# Nanobody design against a STAS/SEC14 domain-containing protein

The target was a STAS/SEC14 domain-containing protein from Desulfuromonadales.

Target sequence: MSVVFTGTYVEAHSRGEKSLKTAMQLWLEITRVCTEHNCYKVLGIAESTRGMPTLDAVEHQNLFKDLAIDQYYKVAWVELNPEEMTSVRFLETFIRNRGLIHAHLFADVDEARCWLLDESSEQDKNNPTLMPPIDT

Starting nanobody, numbered sequentially along the chain: QVQLQESGGGSVQAGGSLRLSCVASGSISSMSVMDWYRQAPGKQRELVAGIFKSIVLSYGDFVKGRFTISRDNAKNTVYLQMDSLKPEDTAVYYCAALFLFKRGGRKQYWGHGTQVTVSS

Computed backbone of the complex, before any changes:
């Protein structure tokens, strides 16, 4: 996996099996990079193999709670393995219906990036002047 | 409020081993990301290893299987076992605790550091 701040958004790449451990590792690294660079736009690009295609939606909710990941994050997700798209769409729907994060699933990386960088879609989730203090 | 104290540093010959410890005061160690960082003179501080609960999250690329992070929640202590030490591992090693809050909030605490010196 890799997670890199590009200067305008955070780009995350993952491949291989899906598990709670690998999801925790990925999302923690995303939160570290986001909070370090004060940028909460995330482009996730996954090349999933046969892993836990049913990583429990409750497990994802608990993971986001544990890492304090919320609607402040804008996430464009791309799944490159078409055989995994059904499970990813279920997770996207669950996440969106519960209001966990601001996320959308895409089939194309360029389309995902365009949506992510479109400032008109950010105004619903972001009021940075009301953020809690970041100091120690 | 939160204090971190590293120990176990020192001087060792190349190929040797050291075990660093970080004791956390207060009730934060079980719900925080615990990391080891290092900083050599003239270089930027870099992540060595991270752990959350009992899950190892990452190792720096330079570790290459030589270091192992572990945690004892009952003792509020995080360990770094360093084996096959090289002179380029010479640095001050810092323990850090990272708390993540809603709306992208974060708060990070640092220990004072412990010197590790590896002679050729």
């Amino acid at each position: 996996m890799s997670v890199v701040f590009t200067g305008t958004y955070v780009e995350a790449h993952s491949r291989g099996e899906k598990s709670l451990k690998t999801a925790m590792q990925l999302w923690l690294e995303i939160t570290r990079v986001c909070t370090e660079h004060n940028c909460y736009k995330v482009l996730g690009i996954a090349e999933s193999t046969r892993g836990m295609p049913t990583l429990d939606a409750v497990e994802h909710q608990n993971l986001f709670k544990d890492l304090a990941i919320d609607q402040y994050y804008k996430v464009a997700w791309v799944e490159l393995n078409p055989e995994e798209m059904t499970s990813v769409r279920f997770l996207e729907t669950f996440i969106r219906n519960r209001g966990l994060i601001h996320a959308h699933l895409f089939a194309d990386v360029d389309e995902a990036r365009c949506w992510l960088l479109d400032e008109s879609s950010e105004q619903d989730k972001n009021n940075p002047t009301l953020m809690p203090p970041i100091d120690t | 409020q939160v204090q971190l104290q590293e120990s176990g540093g020192g001087s060792v010959q190349a190929g040797g081993s050291l075990r660093l410890s970080c004791v956390a005061s207060g009730s934060i160690s079980s719900m925080s990301v615990m990391d080891w960082y290092r900083q050599a003179p003239g270089k930027q501080r870099e992540l060595v290893a991270g752990i959350f609960k009992s899950i190892v999250l990452s190792y720096g690329d330079f570790v290459k299987g030589r270091f192992t992070i572990s945690r004892d929640n009952a003792k509020n202590t995080v360990y770094l076992q360093m084996d096959s030490l090289k002179p380029e591992d010479t640095a001050v090693y810092y323990c850090a605790a990272l708390f993540l809050f809603k709306r992208g909030g974060r708060k990070q605490y640092w220990g004072h550091g412990t010197q590790v010196t590896v002679s050729s």

Every structure here, and every gain, loss or tie, was estimated by computation rather than measured.

## CDR3 and CDR1 along the target's helix

Step 1 made two swaps in the binder's CDR3: F to L at position 101 and R to D at position 106. F101 had grazed the target's A68, while R106 had rested on and hydrogen-bonded to its T35. The pair made for a far worse predicted binder than the parent, the best design so far, and was dropped. No reliable pose emerged. An acid near the target's E36 may have been unwelcome, but neither swap was tested alone.

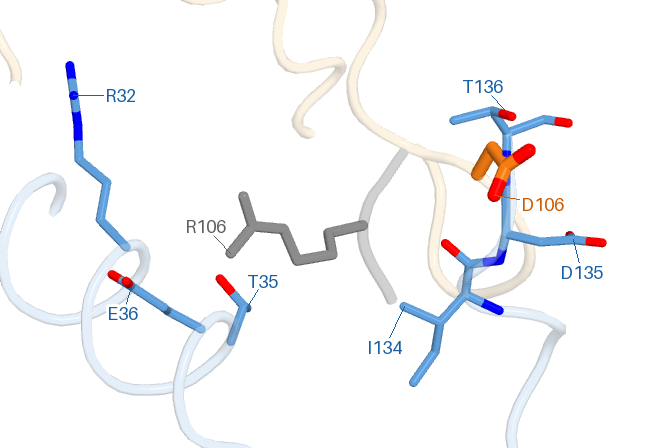
R to D at position 106, overlaid on the parent's pose near target R32, T35 and E36, with the old side chain gray, the new one orange and target residues blue. Throughout, dashed lines are the polar contacts of just the one model drawn; some don't hold up in repeat predictions, and the text doesn't count them.

Step 2 swapped G to S at position 105, which had no steady contact, and R to Y at position 106, the partner of target T35. The variant was predicted to bind far less tightly and was discarded. It had no dependable pose. Perhaps the ring fitted poorly, or the loop needed glycine's flexibility.

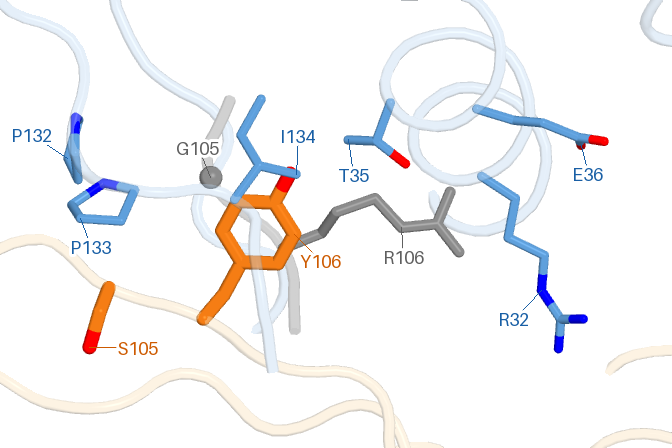
G to S at position 105 and R to Y at position 106, overlaid on the parent's pose near target R32, T35 and E36.

Step 3 combined S to D at position 29 and V to I at position 33, both in CDR1, with R to G at position 106. S29 had no steady partner, V33 lay against target L28, and R106 held target T35. According to the model, these swaps probably impaired recognition, and the parent stayed. The pose shifted. D29 remained free and I33 still met L28, but G106 only brushed the target's T35 and Y40. Losing the hydrogen bond to T35 plausibly contributed.

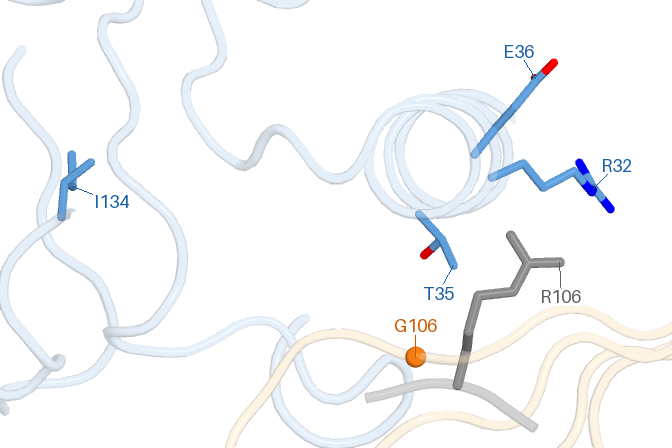
R to G at position 106, with target R32, T35 and E36.

Step 4 swapped V to Y at position 33, against target L28, and Q to L at position 108, a CDR3 site without steady contact. The modelled complex appeared far less stable, and both swaps were dropped. No convincing pose was found. Tyrosine may have been too large for the space beside L28.

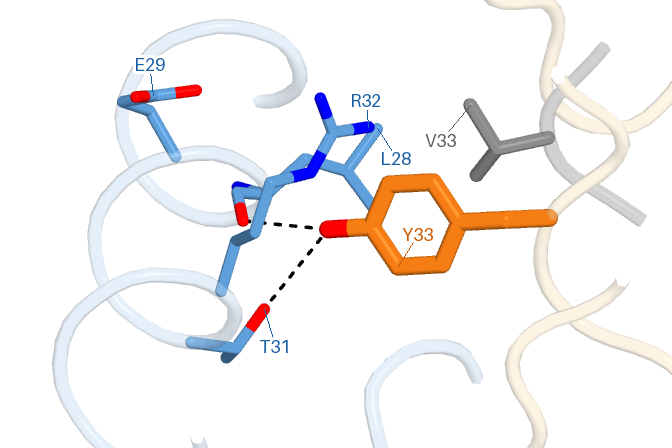
V to Y at position 33, with target L28, E29, T31 and R32.

## CDR2 beside the target's M24 and Q25

Step 5 altered CDR2 with G to F at position 50, F to G at position 52 and L to P at position 57. G50 had no steady contact, F52 lay against the target's M24 and D66, and L57 against its Q25 and L28. The target was expected to be bound far worse, so the parent remained. The pose could not be established. Removing a contacting ring, adding bulk nearby and constraining the backbone could each have disrupted the loop.

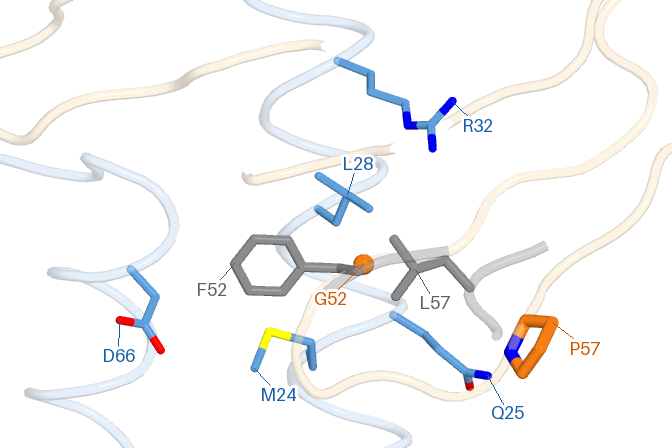
F to G at position 52 and L to P at position 57, overlaid on the parent's pose near target M24, Q25, L28 and D66.

Step 6 made one swap, V to T at position 56, where the binder had a backbone hydrogen bond to target Q25. It produced far tighter predicted binding, and the variant became the parent. T56 had no steady target contact, although the binder's framework L47 now reached target R32. These contacts did not explain so large a gain. Threonine keeps valine's branched shape but adds a hydroxyl, which may have suited an exposed position.

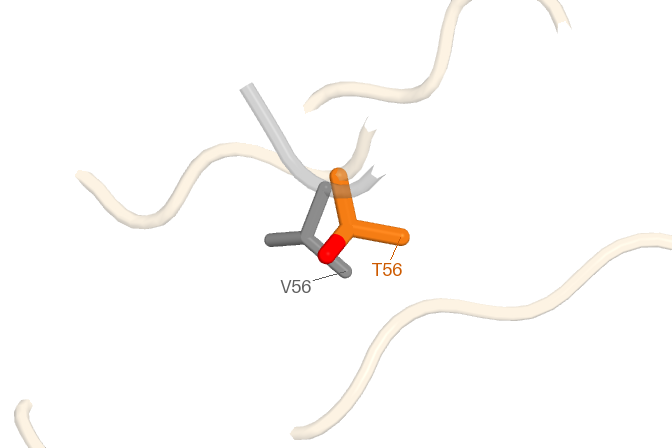
V to T at position 56, with no target residue close enough to be drawn.

## The CDR3 loop and its neighbours

Step 7 swapped G to P at position 105, which had no steady partner. This made for a worse predicted binder and was not kept. P105 settled against target Y72, but the pose shifted, binder R103 left Y72, and binder G104 lost its backbone hydrogen bond to target Y40. Proline's rigid backbone probably reshaped the loop at its neighbours' expense.

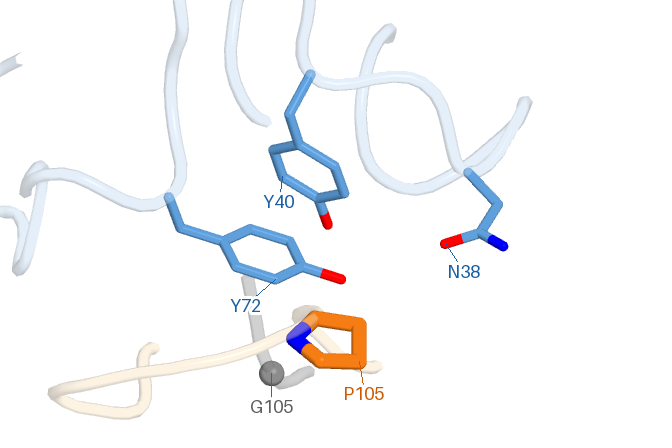
G to P at position 105, with target N38, Y40 and Y72.

Step 8 swapped K to R at position 102, which skimmed the target's A68 and D70, and R to K at position 106, which held its T35. The variant was predicted to bind about as tightly as the parent, which was retained. R102 still made only light contacts, and K106 lay against T35 and hydrogen-bonded to its backbone. Both swaps preserved charge and similar contacts, which likely explained the tie.

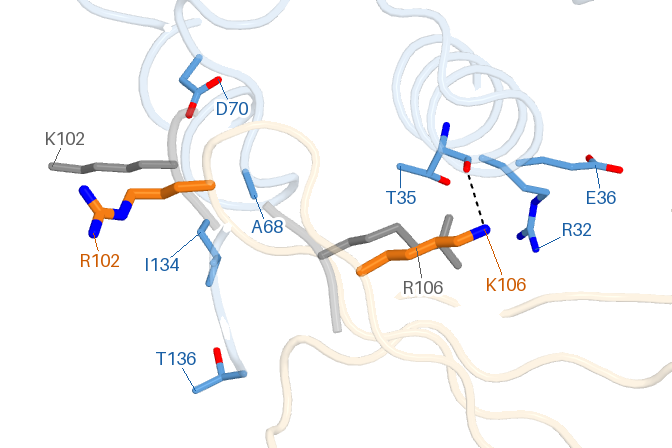
K to R at position 102 and R to K at position 106, with target T35, A68 and D70.

Step 9 combined D to W at position 35, L to F at position 100 and R to K at position 106. The binder's D35 had formed a salt bridge with target R32, L100 had leaned on target L67, and R106 had held target T35. In the model, the trio probably impaired recognition severely, and it was rejected. In a shifted pose, W35 lay against the target's L28 and R32, and F100 against its T31, T35 and L67. Since K106 had been tolerated in step 8, the lost salt bridge or the added bulk was the likelier cause.

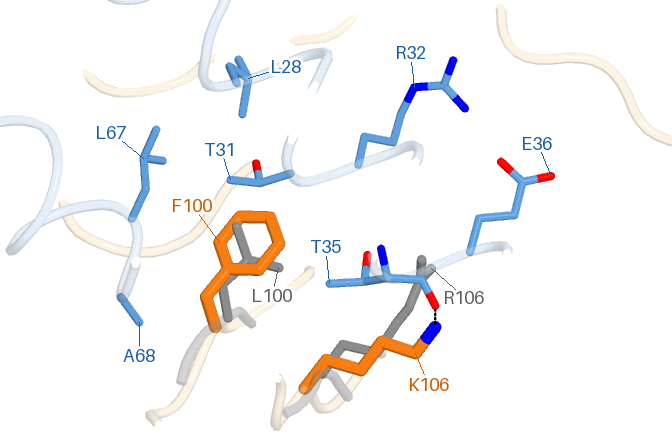
L to F at position 100 and R to K at position 106, with target T31, T35 and L67.

Step 10 swapped K to R at position 53, R to G at position 103 and R to N at position 106. K53 had formed a salt bridge with target D66. R103 had a backbone hydrogen bond to target D70 and lay against target Y72, while R106 held target T35. The computed complex appeared more stable, and all three swaps entered the parent. The new residues kept the links to D66, D70 and T35, suggesting that neither CDR3 arginine was essential. The pose shifted, and binder R45 gained a salt bridge with target E36. No single swap could be credited.

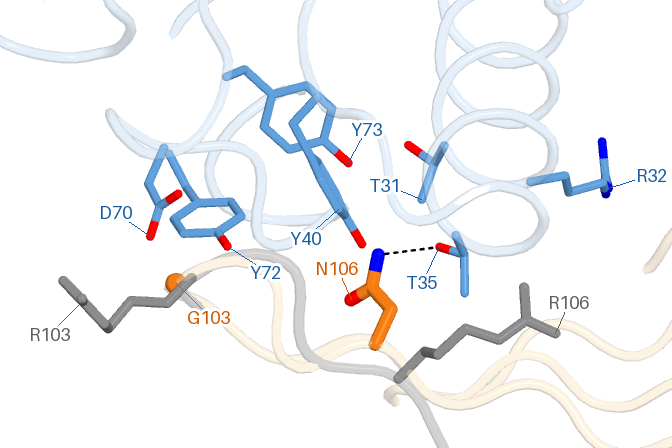
R to G at position 103 and R to N at position 106, with target T35, Y40, D70 and Y72.

## The surface around the target's R32 and T35

Step 11 swapped D to N at position 35, Y to R at position 59 and L to T at position 98. All three old residues had touched target R32: D35 through its salt bridge, Y59 partly through a hydrogen bond, and L98 while also meeting target T35. The target was predicted to be bound worse, and the swaps were dropped. N35 only grazed R32, and T98 kept just T35. R59 formed a salt bridge with target E29 but brought positive charge close to R32. The new ion pair apparently could not offset the poorer match to R32.

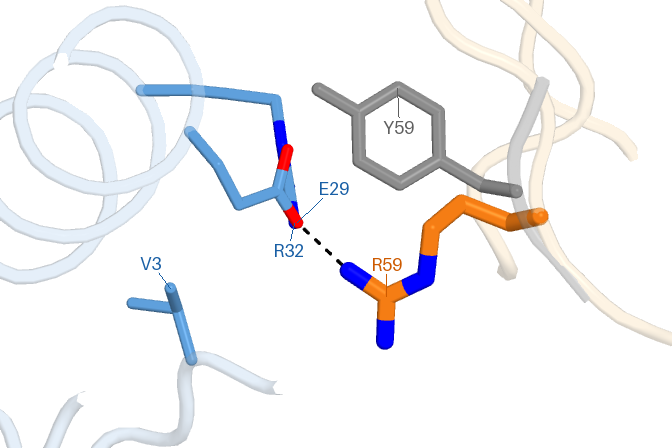
Y to R at position 59, with the parent overlaid on the new pose near target V3, E29 and R32.

Step 12 swapped L to M at position 100, N to V at position 106 and K to N at position 107. L100 had rested on target L67, N106 had hydrogen-bonded to target T35, and K107 had brushed T35. The result was far looser predicted binding, and the parent stood. The binder took a different pose, with M100 and V106 against the target's T86 and F90 and N107 free. Valine's side chain cannot hydrogen-bond, which may have helped unseat the loop.

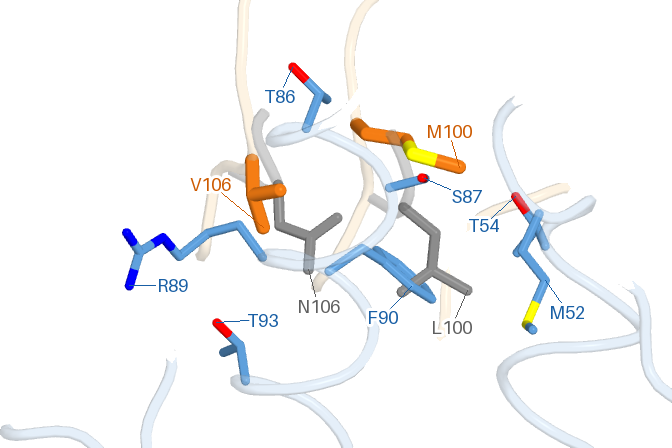
L to M at position 100 and N to V at position 106, with the parent overlaid on the new pose near target T86, S87, R89 and F90.

Step 13 combined D to E at position 35, L to S at position 100 and G to Y at position 104. D35 had paired with target R32, L100 had met target L67, and G104 had skimmed the target's Y40 and Y72. These made for a far worse predicted binder and were discarded. No trustworthy pose emerged. Serine gave up a hydrophobic contact and tyrosine may have strained the loop, so the longer acid could not be judged separately.

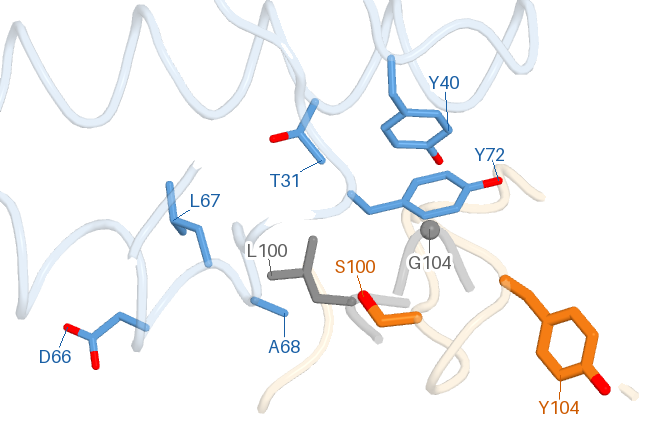
L to S at position 100 and G to Y at position 104, overlaid on the parent's pose near target Y40, L67 and Y72.

Step 14 swapped L to W at position 98, against the target's R32 and T35, and L to F at position 100, against its L67. The variant was expected to bind far less tightly and was set aside. Its pose was unresolved. Aromatic rings probably crowded a surface that leucines had fitted.

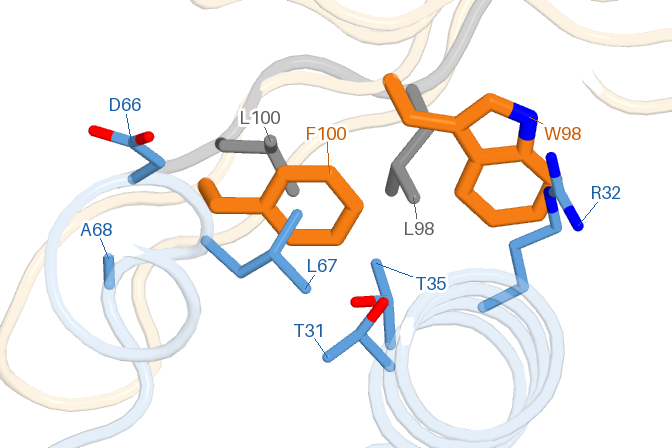
L to W at position 98 and L to F at position 100, with target T31, R32, T35 and L67.

Step 15 swapped F to R at position 101 and Q to L at position 108, which had lightly touched the target's A68 and T35, respectively. According to the model, the pair probably enhanced recognition, and it joined the parent. R101 still only grazed A68, while L108 brushed the target's R32, T35 and E36. Binder N106 gained a hydrogen bond to target Y40, but several contacts with R32 disappeared, leaving the gain without a clear explanation. L108 had also appeared in step 4, which made Y33 the likelier culprit there.

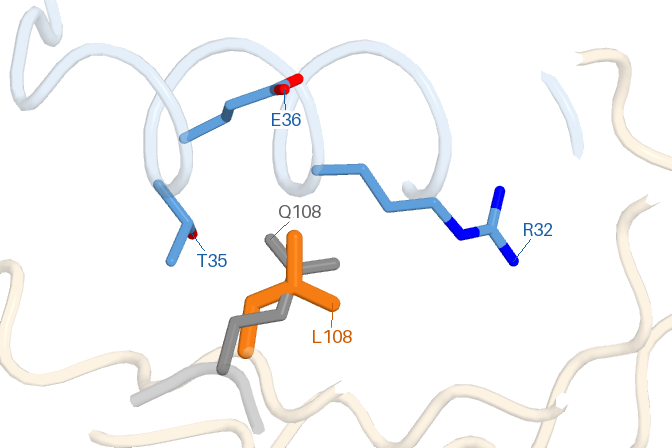
Q to L at position 108, with target R32, T35 and E36.

## Contacts with the target's D66 to D70

Step 16 swapped F to I at position 52, which lay against the target's M24, D66 and L67, and Y to F at position 59, against its Q25. The modelled complex appeared far less stable, and neither swap was kept. I52 only skimmed D66 and L67, F59 had no steady contact, and CDR2 lost backbone hydrogen bonds to target K21 and Q25. Isoleucine probably could not span the surface the ring had covered, though the missing hydroxyl may also have mattered.

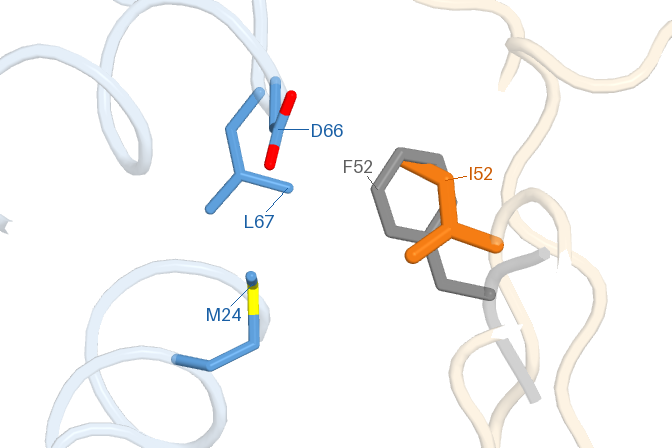
F to I at position 52, with target M24, D66 and L67.

Step 17 swapped R to E at position 53, the salt-bridge partner of target D66, and G to F at position 104, near the target's Y40 and Y72. The target was predicted to be bound far worse, and the parent held. E53 had no steady contact, and F104 merely brushed Y72. Charge reversal removed the salt bridge and likely contributed, while the ring offered little in return.

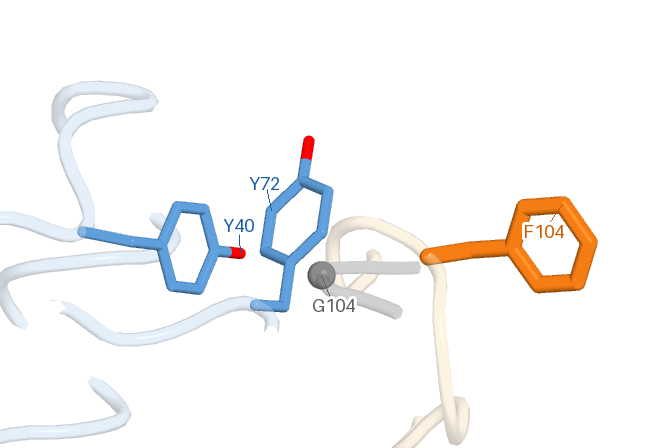
G to F at position 104, with target Y40 and Y72.

Step 18 swapped L to V at position 100, against target L67, and G to E at position 103, whose backbone hydrogen-bonded to target D70. This produced looser predicted binding and was not adopted. V100 met the target's L67 and A68. E103 kept the backbone bond but placed its negative charge near D70, so repulsion was a plausible cause.

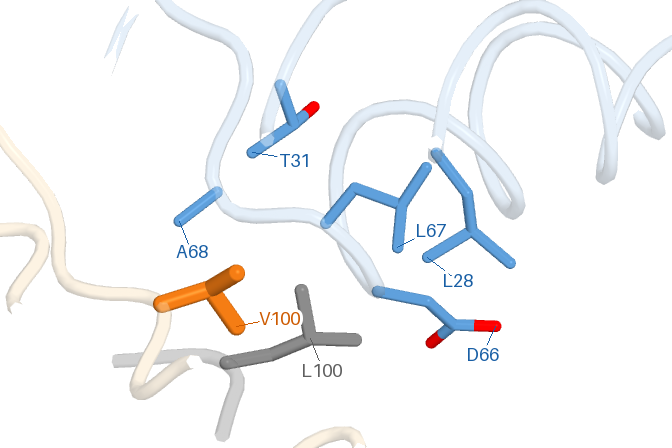
L to V at position 100, with target T31, D66, L67 and A68.

## What the target wants from a binder

The best design came from step 15 and was predicted, with a confident interface, to bind far better than the start. It carried R53, T56, R101, G103, N106 and L108.

Final sequence: QVQLQESGGGSVQAGGSLRLSCVASGSISSMSVMDWYRQAPGKQRELVAGIFRSITLSYGDFVKGRFTISRDNAKNTVYLQMDSLKPEDTAVYYCAALFLRKGGGNKLYWGHGTQVTVSS

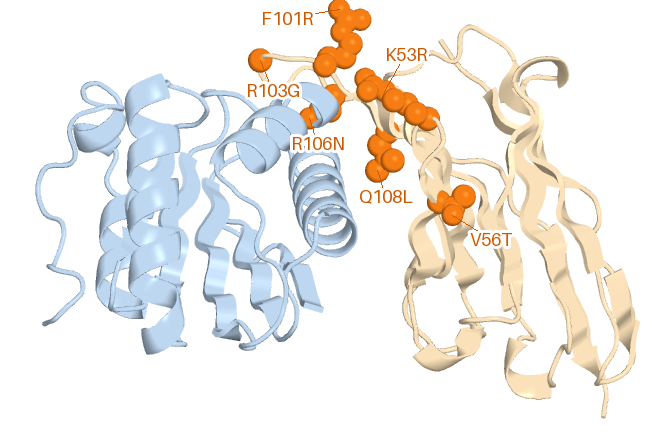
The whole final complex, with the target pale blue, the binder pale orange and side chains that differ from the start as orange spheres.

The predictions favored complementary charges: binder D35 opposite target R32, and a basic residue at binder position 53 opposite target D66. They favored compact hydrophobic residues in between, with binder V33 on target L28, L98 on T31 and T35, and L100 on L67.

In CDR2, they favored the F52 ring across the target's M24, D66 and L67, with binder I55, L57 and Y59 along the target's K21 to Q25. Threonine at position 56 was the only gain traced to one swap. In CDR3, they favored a hydrogen-bond donor such as asparagine at position 106, near target T35 and Y40, and glycines at positions 103 to 105, the first bonding through its backbone to target D70.

The predictions disfavored proline at binder position 105. On less certain evidence from combined swaps, they also disfavored aromatic bulk at positions 33, 35, 98, 100 and 104, and like charges beside the target's R32, D66 or D70.